# An arginine among tyrosines: a minibinder against a YdhG-like domain

## The binding site and the starting design

The most distinctive residue of this site is an arginine. It lies on a strand among tyrosines, and the next residue along the chain, where the strand gives way to a loop, is a lysine. Two positive charges therefore sit side by side at the edge of an aromatic, partly greasy surface. The target is a YdhG-like domain-containing protein from Actinomycetes, and the sequence shown may be one domain of it.

Target sequence: MEKTGQPVEEHLAGVTPKRRRADAERLVPLLTRVTGQPAEMWGTVVGFGQYHYKYASGHEGDAPAAGFAARKAATTVYVYDGVDAHQENLARLGPHTTGVGCIYLKDLDAVDLEVLEQIVAASYAKLGDGPWTDRARDGASS

The binder is a 78-residue minibinder that meets the target with its second and third helices and the loop between them.

Starting design: GVEKYKKELEELKKQVKKVGLEELEKMYLKAQIKIEELEPLAKEGDPEYEFEYEELVEEFMDLKEDIKELIEKAKAAQ

In silico complex, binder last:
Amino acid sequence: MEKTGQPVEEHLAGVTPKRRRADAERLVPLLTRVTGQPAEMWGTVVGFGQYHYKYASGHEGDAPAAGFAARKAATTVYVYDGVDAHQENLARLGPHTTGVGCIYLKDLDAVDLEVLEQIVAASYAKLGDGPWTDRARDGASS
Amino acid sequence: GVEKYKKELEELKKQVKKVGLEELEKMYLKAQIKIEELEPLAKEGDPEYEFEYEELVEEFMDLKEDIKELIEKAKAAQ
Repeated sequence: MEKTGQPVEEHLAGVTPKRRRADAERLVPLLTRVTGQPAEMWGTVVGFGQYHYKYASGHEGDAPAAGFAARKAATTVYVYDGVDAHQENLARLGPHTTGVGCIYLKDLDAVDLEVLEQIVAASYAKLGDGPWTDRARDGASS
Repeated sequence: GVEKYKKELEELKKQVKKVGLEELEKMYLKAQIKIEELEPLAKEGDPEYEFEYEELVEEFMDLKEDIKELIEKAKAAQ
């Protein structure tokens, strides 16, 4: 994944619907504070910090250490150490669904933002222990 | 693998604002087919690429919603 140089404010101004944009605008200062990093665009992902991974196969790349994407169906919050690492906090978060390395939120007003901060902080801290020889989830579990 | 889907996504994103209703409907179906191909790759495929495939699923879903909105607007203008 690569940084794309688009200003974050410009990207967010184009986000629809209004609820999605409002939630994204709340997440920028929240994740800036939690990570201590400025927001930067990685394609359509608003990323904070960076980590590098390299598998024994030679597959390697960069990813934001924390981030979110303002999608039409939901806000995607990335936890690249894997959602399985966060099950206790996810049970306290409020309404959500999950992918492998992300959390889907339809309305930030419906979730406990302090719990969300704890999830992102833990994930961000783990990814900062890099560089990774595997994805953070798989490398940590071996 | 992942590069094939990235190229297809970028091609569709470039064309979505340049085409009429019939082509938009075809692109909607293409996006849905790609989502159905990508979901098992993200969940049960090669773990070295699961996040790349998961991001592609999300991007095709977002594109599909954009196309749906354009289709609705085009039909309403008839």

The arginine is R71 and the lysine K72. Around them lie Y53, Y55, Y78, Y80 and Y104, with V100 and G101 in a nearby loop. In the starting design, helix 3 supplies most of the contacts, many through acidic side chains. Structures and outcomes alike are computed, not measured, so every verdict on binding below is a model's estimate. Each variant is compared with the parent sequence, the best design so far. Swapped residues are always the binder's.

## The middle of helix 3 and its neighbours

The first variant combines P47→S, E58→S and E65→D. P47, in the loop, only grazes the target's Y55 and R135. E58, in mid-helix 3, packs against R71 and Y104 and hydrogen-bonds to Y78 and Y104. E65, further along the helix, packs on K72. Together the three swaps are predicted to weaken binding plainly, and the parent sequence stays the starting design. S47 still grazes Y55, and D65 gains a hydrogen bond to the backbone of A73, but S58 keeps only its packing on R71, and the whole pose shifts. A likely reason is that serine is too short to replace the glutamate's contacts with the tyrosines, though the variant does not separate the three swaps.

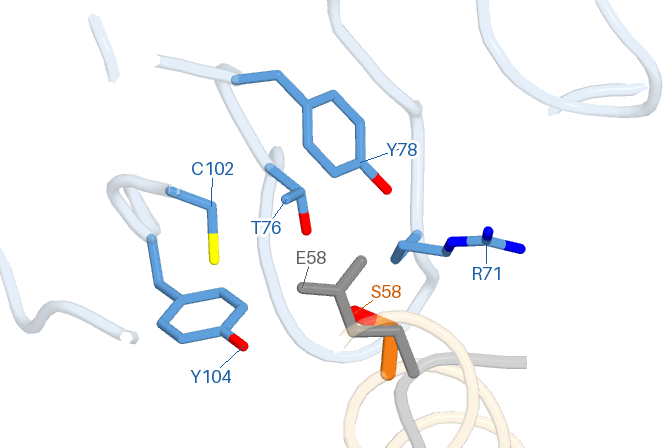
Close-up of E58→S, with the old side chain in gray, the new one in orange and target residues including R71, Y78 and Y104 in blue. The close-ups each come from a single predicted structure, whose polar contacts are dashed; the text goes by what most predictions agree on, which may be fewer bonds.

The next variant carries E39→K, E54→M and V57→T. E39, on helix 2, and V57, on helix 3, have no steady contact with the target. E54, on helix 3, packs on G99, V100 and C102, and its side chain hydrogen-bonds to the backbone of V100 and G101. This combination is predicted to strengthen binding plainly, and becomes the new parent sequence. M54 gives up the hydrogen bonds and packs on Y80 and G101 instead. K39 brushes T98 and V100, and T57 brushes Y104. Nearby on helix 2, A42 and K43 now pack on V100, and K43 forms a salt bridge with D84. Methionine's greasy side chain probably suits the aromatic Y80, but the credit belongs to the set of three.

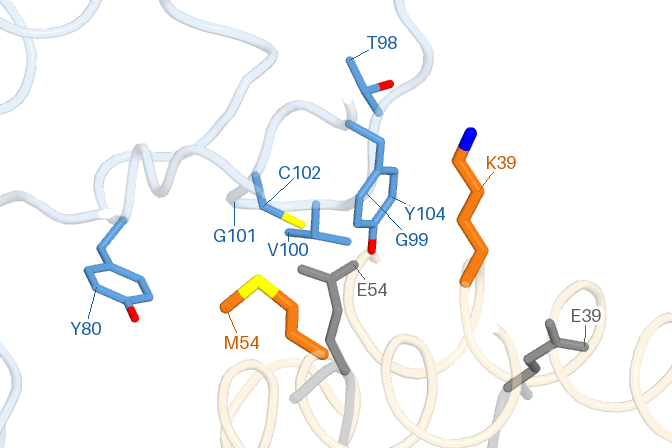
Close-up of E54→M and E39→K, with target residues including Y80, T98, V100 and G101.

From this parent, the following variant makes E37→M, F51→K and M54→E. E37, on helix 2, touches nothing steadily. F51, near the start of helix 3, packs on Y53 and Y80, and M54 packs on Y80 and G101. Binding is predicted to weaken greatly, so the parent is kept. E54 recovers the glutamate's earlier contacts, including the hydrogen bonds to the backbone of V100 and G101, while K51 still lies against Y53 and Y80. On helix 2, A42 loses V100 and K43 loses D84. One plausible factor is that a charged lysine is a poor stand-in for an aromatic ring between tyrosines, although M54→E may contribute as well.

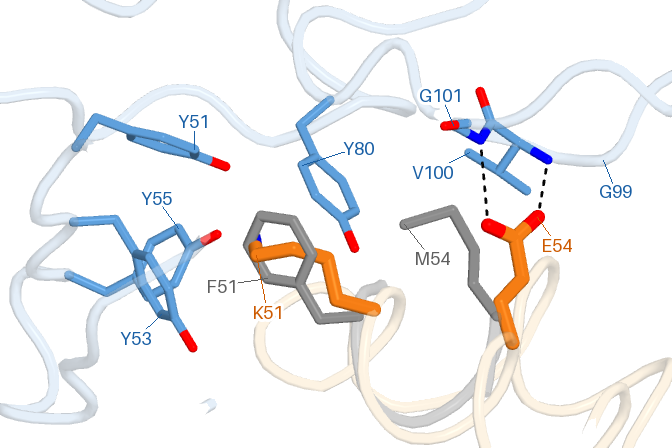
Close-up of F51→K and M54→E, with target residues including Y53, Y80, V100 and G101.

## The loop and the face toward R71

Another variant pairs Y49→R in the loop with E55→I and E65→K on helix 3. Y49 packs on H59, E55 forms a salt bridge with R71, and E65 packs on K72 and A73. The prediction is essentially no change in binding, and the swaps are not carried forward. R49 stays on H59 and adds a hydrogen bond to it, K65 keeps its packing, and I55 exchanges the salt bridge for contact with M1, V45 and Y78. The pose shifts, costing helix 2 its contacts with V100 and D84. The new hydrophobic contacts of I55 may offset what is lost.

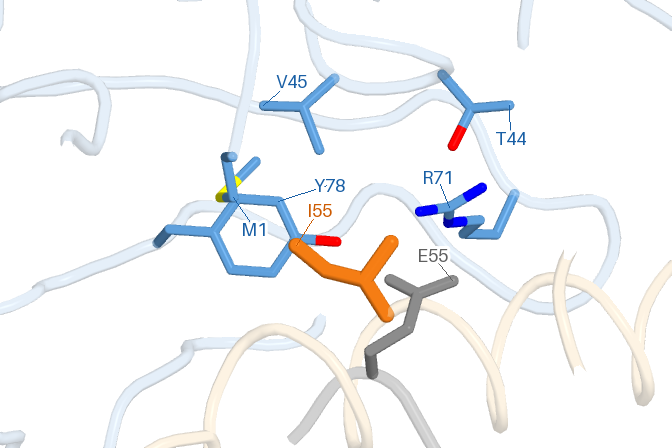
Close-up of E55→I, with target residues including M1, V45, R71 and Y78.

E59→D stands alone in its variant. E59, on helix 3, merely grazes R71. Shortening it to aspartate is predicted to strengthen binding plainly, and D59 joins the parent sequence. D59 now forms a salt bridge with R71, while E55 loses its own. E50 gains a hydrogen bond to Y55, A42 no longer packs on V100, and E58 no longer packs on Y104. As this is a single swap, the predicted gain is its own, probably through the new pairing of opposite charges.

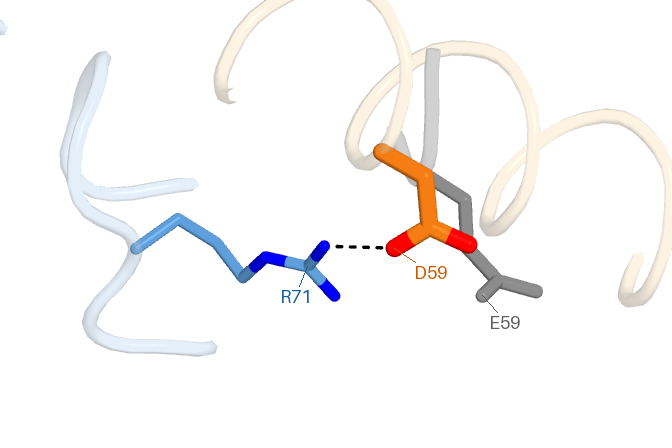
Close-up of E59→D, with the target's R71.

The next variant joins E48→F in the loop to E65→I on helix 3. E48 packs on Y55 and H59 and hydrogen-bonds to S57, while E65 packs on K72 and A73. A large loss of binding is predicted, and the parent stands. F48 keeps only H59, and I65 packs just as the glutamate does. On helix 2, K39 loses its hydrogen bond to the backbone of T98, and the backbones of A42 and K43 lose theirs to R137 and R135. The contacts do not show why these two swaps should disturb helix 2, or which one matters more.

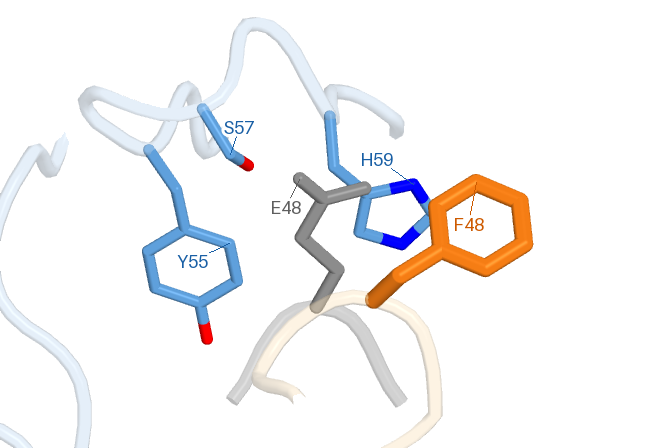
Close-up of E48→F, with target residues Y55, S57 and H59.

## The acidic patch over R71 and K72

K39→E, E58→R and D62→S come together in the following variant. K39 hydrogen-bonds to the backbone of T98. E58 packs on R71, T76 and Y78, with a salt bridge to R71 and hydrogen bonds to T76 and Y78. D62, one turn further along helix 3, forms a salt bridge with R71, packs on K72 and hydrogen-bonds to the backbone of K72 and A73. The variant is predicted to weaken binding greatly and is set aside. The model finds no dependable placement for it, so there are no new contacts to read. R58 would bring a positive charge to the positive R71, a likely source of repulsion, but the other two swaps may share the blame.

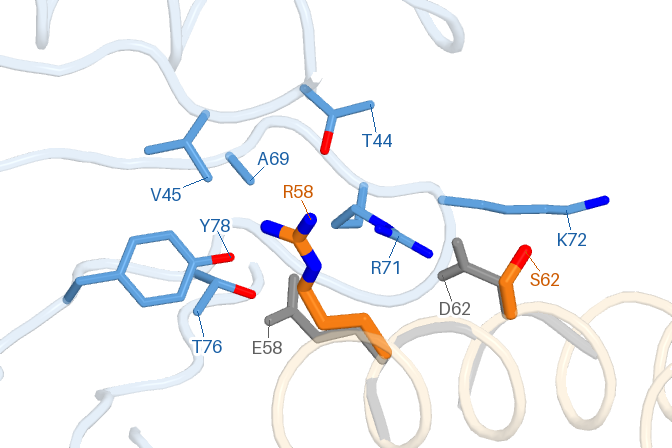
Close-up of E58→R and D62→S, the variant laid onto the earlier design's pose, with target residues including R71, K72, T76 and Y78.

D62→K tests that position by itself, replacing the same salt bridge, packing and backbone hydrogen bonds. Here too binding is predicted to weaken greatly, and D62 remains in the parent. Again the binder has no dependable placement. With only one swap made, the loss can be assigned to it, and the probable cause is a positive charge set against R71 and K72.

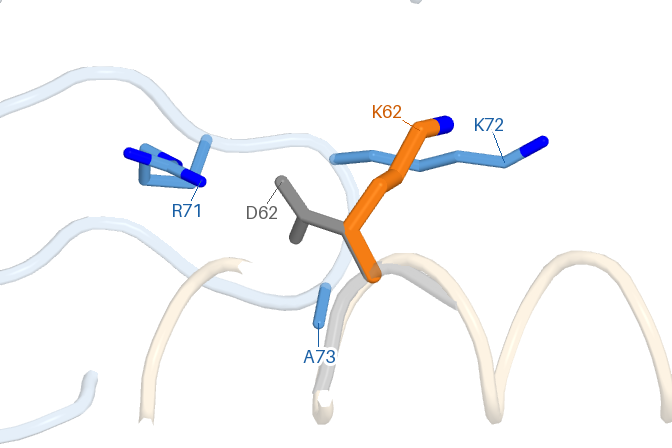
Close-up of D62→K, the variant laid onto the earlier design's pose, with target residues R71, K72 and A73.

Another variant makes E48→W, E50→Q and D66→N. E48 touches Y55, S57 and H59 as before. E50, at the start of helix 3, hydrogen-bonds to Y55, packs on R135 and forms a salt bridge with R137. D66, near the helix's far end, packs on K72 and forms a salt bridge with it. The combination is predicted to weaken binding plainly, and the parent is unchanged. W48 keeps only H59, and Q50 only packs on R137. N66 stays on K72 through packing and a hydrogen bond. Glutamine and asparagine are neutral, so both salt bridges go, which may explain part of the loss.

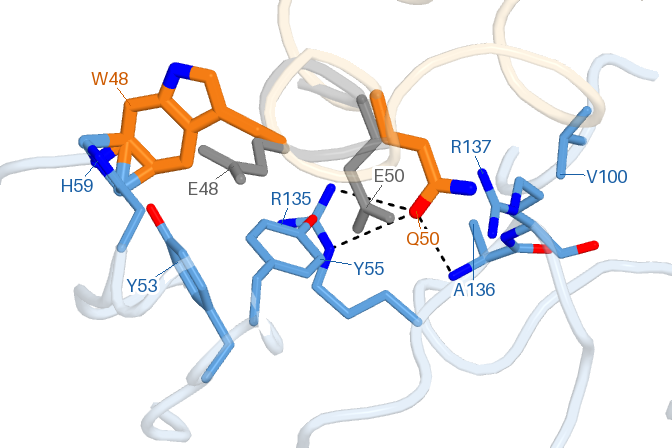
Close-up of E50→Q and E48→W, with target residues including Y55, H59, R135 and R137.

E55→W and E58→K form the next variant. E55 only grazes R71 in this parent, whereas E58 holds R71, T76 and Y78 as described. Binding is predicted to weaken greatly, and neither swap is kept. No dependable placement emerges. K58, like R58, would set a positive charge against R71, though the bulky W55 cannot be ruled out as a cause.

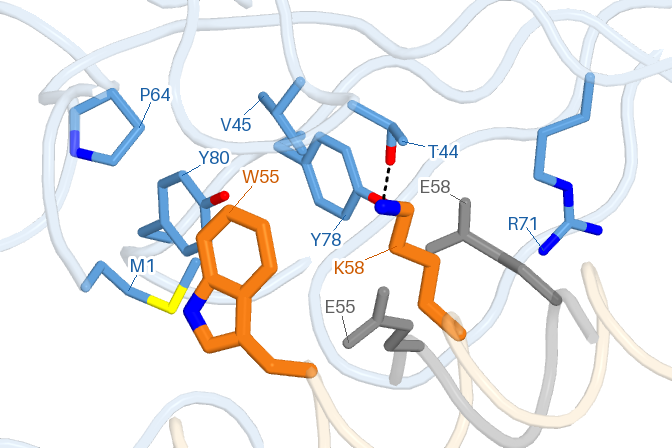
Close-up of E58→K and E55→W, with target residues including M1, R71, Y78 and Y80.

## The loop by H59 and the aromatic pocket

The next variant pairs E48→K in the loop with K64→Q on helix 3. E48 packs on Y55 and H59 and hydrogen-bonds to S57. K64 has no steady contact. The pair is predicted to strengthen binding plainly, and both residues enter the parent sequence. Yet K48 only grazes H59, and Q64 touches nothing steadily. D62 adds packing on R71, while K43 loses its salt bridge with D84 and M54 its packing on G101. The contacts do not account for the gain.

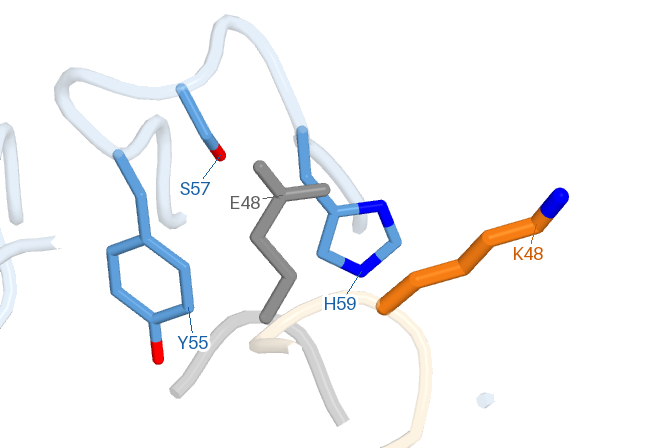
Close-up of E48→K, with target residues Y55, S57 and H59.

F51→K returns in the following variant, now beside D62→F. F51 packs on M1, Y53, A63 and Y80, and D62 holds R71, K72 and the backbone of K72 and A73. A large weakening is predicted, and the parent is retained. The binder adopts a different pose in which K51 barely reaches T44 and F62 packs on M1, V45, Y78 and Y80. Phenylalanine carries no charge to pair with R71, a likely part of the problem, but the two swaps are not separated.

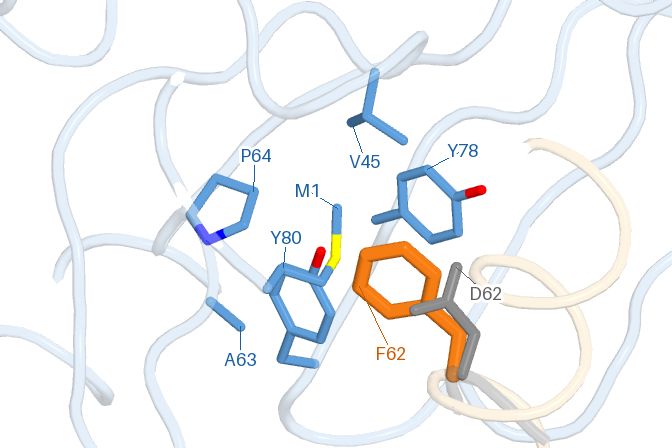
Close-up of D62→F, the old binder laid onto the new pose, with target residues including M1, V45, Y78 and Y80.

K48→Y and F51→L come next. K48 grazes H59, and F51 fills the same pocket of M1, Y53, A63 and Y80. This variant, too, is predicted to weaken binding greatly, and the parent is untouched. Y48 packs on H59, but L51 reaches only M1 and Y80, and E65 loses a salt bridge with K106. Leucine is smaller than phenylalanine and not aromatic, so it probably fills the pocket less well, with Y48 as a possible contributor.

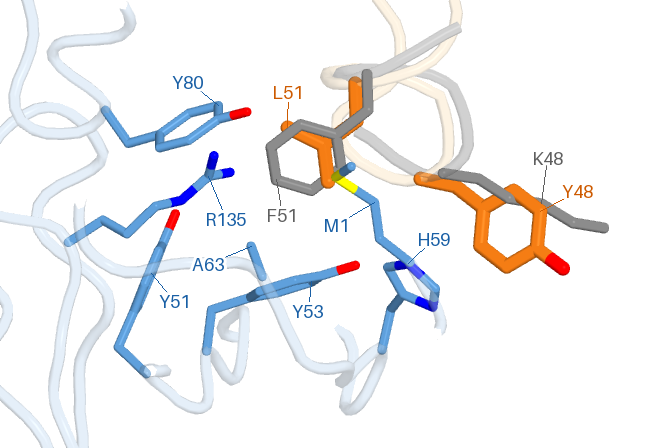
Close-up of F51→L and K48→Y, with target residues including M1, Y53, H59, A63 and Y80.

## Across helices 2 and 3

One variant combines K43→A on helix 2 with E58→Q on helix 3. K43 packs on V100, and its backbone hydrogen-bonds to R135. E58 packs on R71, T76 and Y78, forms a salt bridge with R71 and hydrogen-bonds to Y78. Binding is predicted to stay about the same, and the parent is not replaced. A43 retains both of the lysine's contacts. Q58 loses the salt bridge but packs on R71, T76 and Y104 and hydrogen-bonds to T76 and Y78. Glutamine is close to glutamate in size and still polar, which may be why the exchange costs so little.

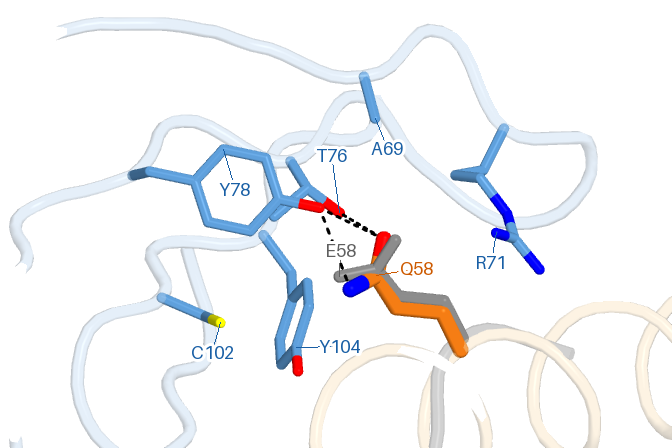
Close-up of E58→Q, with target residues including R71, T76, Y78 and Y104.

K39→G, F51→Y and E58→D make up another variant. K39 hydrogen-bonds to the backbone of T98, while F51 and E58 keep the contacts just given for this parent. The set is predicted to weaken binding greatly and goes no further. G39 only grazes V100. Y51 stays on M1, Y53 and Y80 but loses A63. D58 packs on R71 and hydrogen-bonds to Y104, losing the salt bridge, T76 and Y78. Aspartate is shorter than glutamate, which may explain its reduced reach, but the loss belongs to all three swaps.

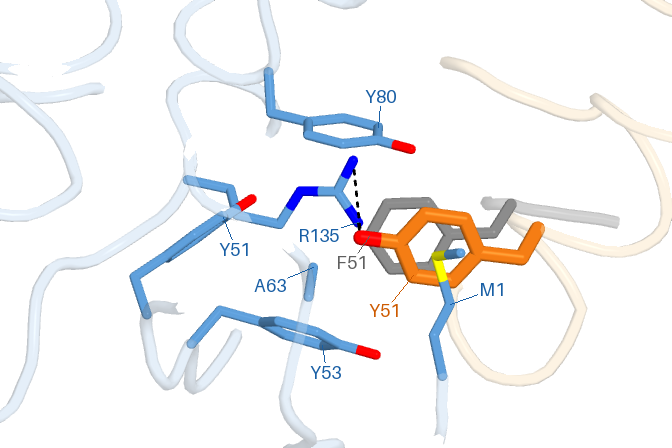
Close-up of F51→Y, with target residues including M1, Y53, A63 and Y80.

K39→Q, D66→N and E69→K are tried together as well. K39 again holds the backbone of T98, and D66 and E69 both form salt bridges with K72. The outcome is a plain predicted weakening, and the parent sequence stands. Q39 only brushes T98 and V100, N66 and K69 have no steady contact, and E65 stops packing on K72. Removing two negative charges from around K72 is a reasonable explanation, though K39→Q may add to it.

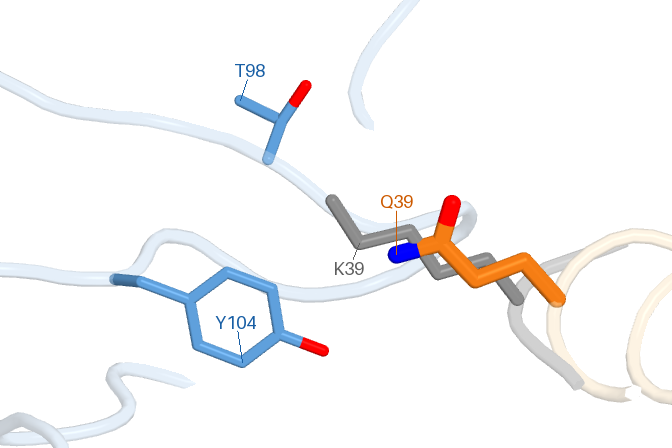
Close-up of K39→Q, with target residues T98 and Y104.

## The overall best design

The best design is the parent that emerges from E48→K and K64→Q. It also carries E39→K, E54→M, V57→T and E59→D, and its binding is predicted to be much stronger than that of the starting design.

Best design: GVEKYKKELEELKKQVKKVGLEELEKMYLKAQIKIEELKPLAKEGDPKYEFEYMELTEDFMDLQEDIKELIEKAKAAQ

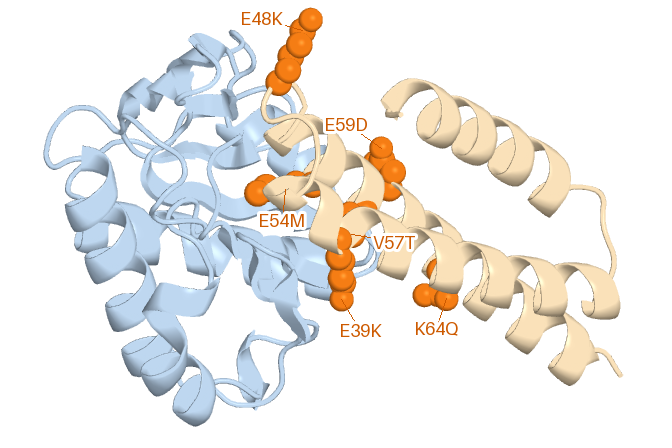
The whole final complex, with the target in pale blue, the binder in pale orange and the side chains that differ from the start as orange spheres.

## What this target wants from a binder

The predictions favor negative charge facing R71 and K72. Position 62 is the clearest case: aspartate is preferred, lysine alone is very costly, and serine and phenylalanine fare badly in company. Aspartate at 59 is favored over glutamate on its own evidence. Position 58 appears to need a long polar side chain. Glutamate serves well and glutamine seems tolerated, while variants with serine, aspartate, lysine or arginine there all lose. Acidic residues at 66 and 69 look useful near K72, though they are tested only in combinations. Position 65 gives no simple rule.

For the pocket of M1, Y53, A63 and Y80, the predictions favor phenylalanine at 51. Variants with lysine, leucine or tyrosine all fall far behind, always alongside other swaps. Methionine at 54 seems to suit Y80 better than glutamate, with the same caution.

On helix 2, lysine at 39 is preferred for its reach to the backbone of T98. Variants with glutamate, glycine or glutamine there all do worse, never in isolation. Position 43 seems tolerant, since its backbone makes the bond to R135. In the loop, lysine at 48 is favored over glutamate for reasons the contacts leave open, and variants with an aromatic residue there lose. Above all, the predictions advise against placing positive charge at 58 or 62, opposite R71.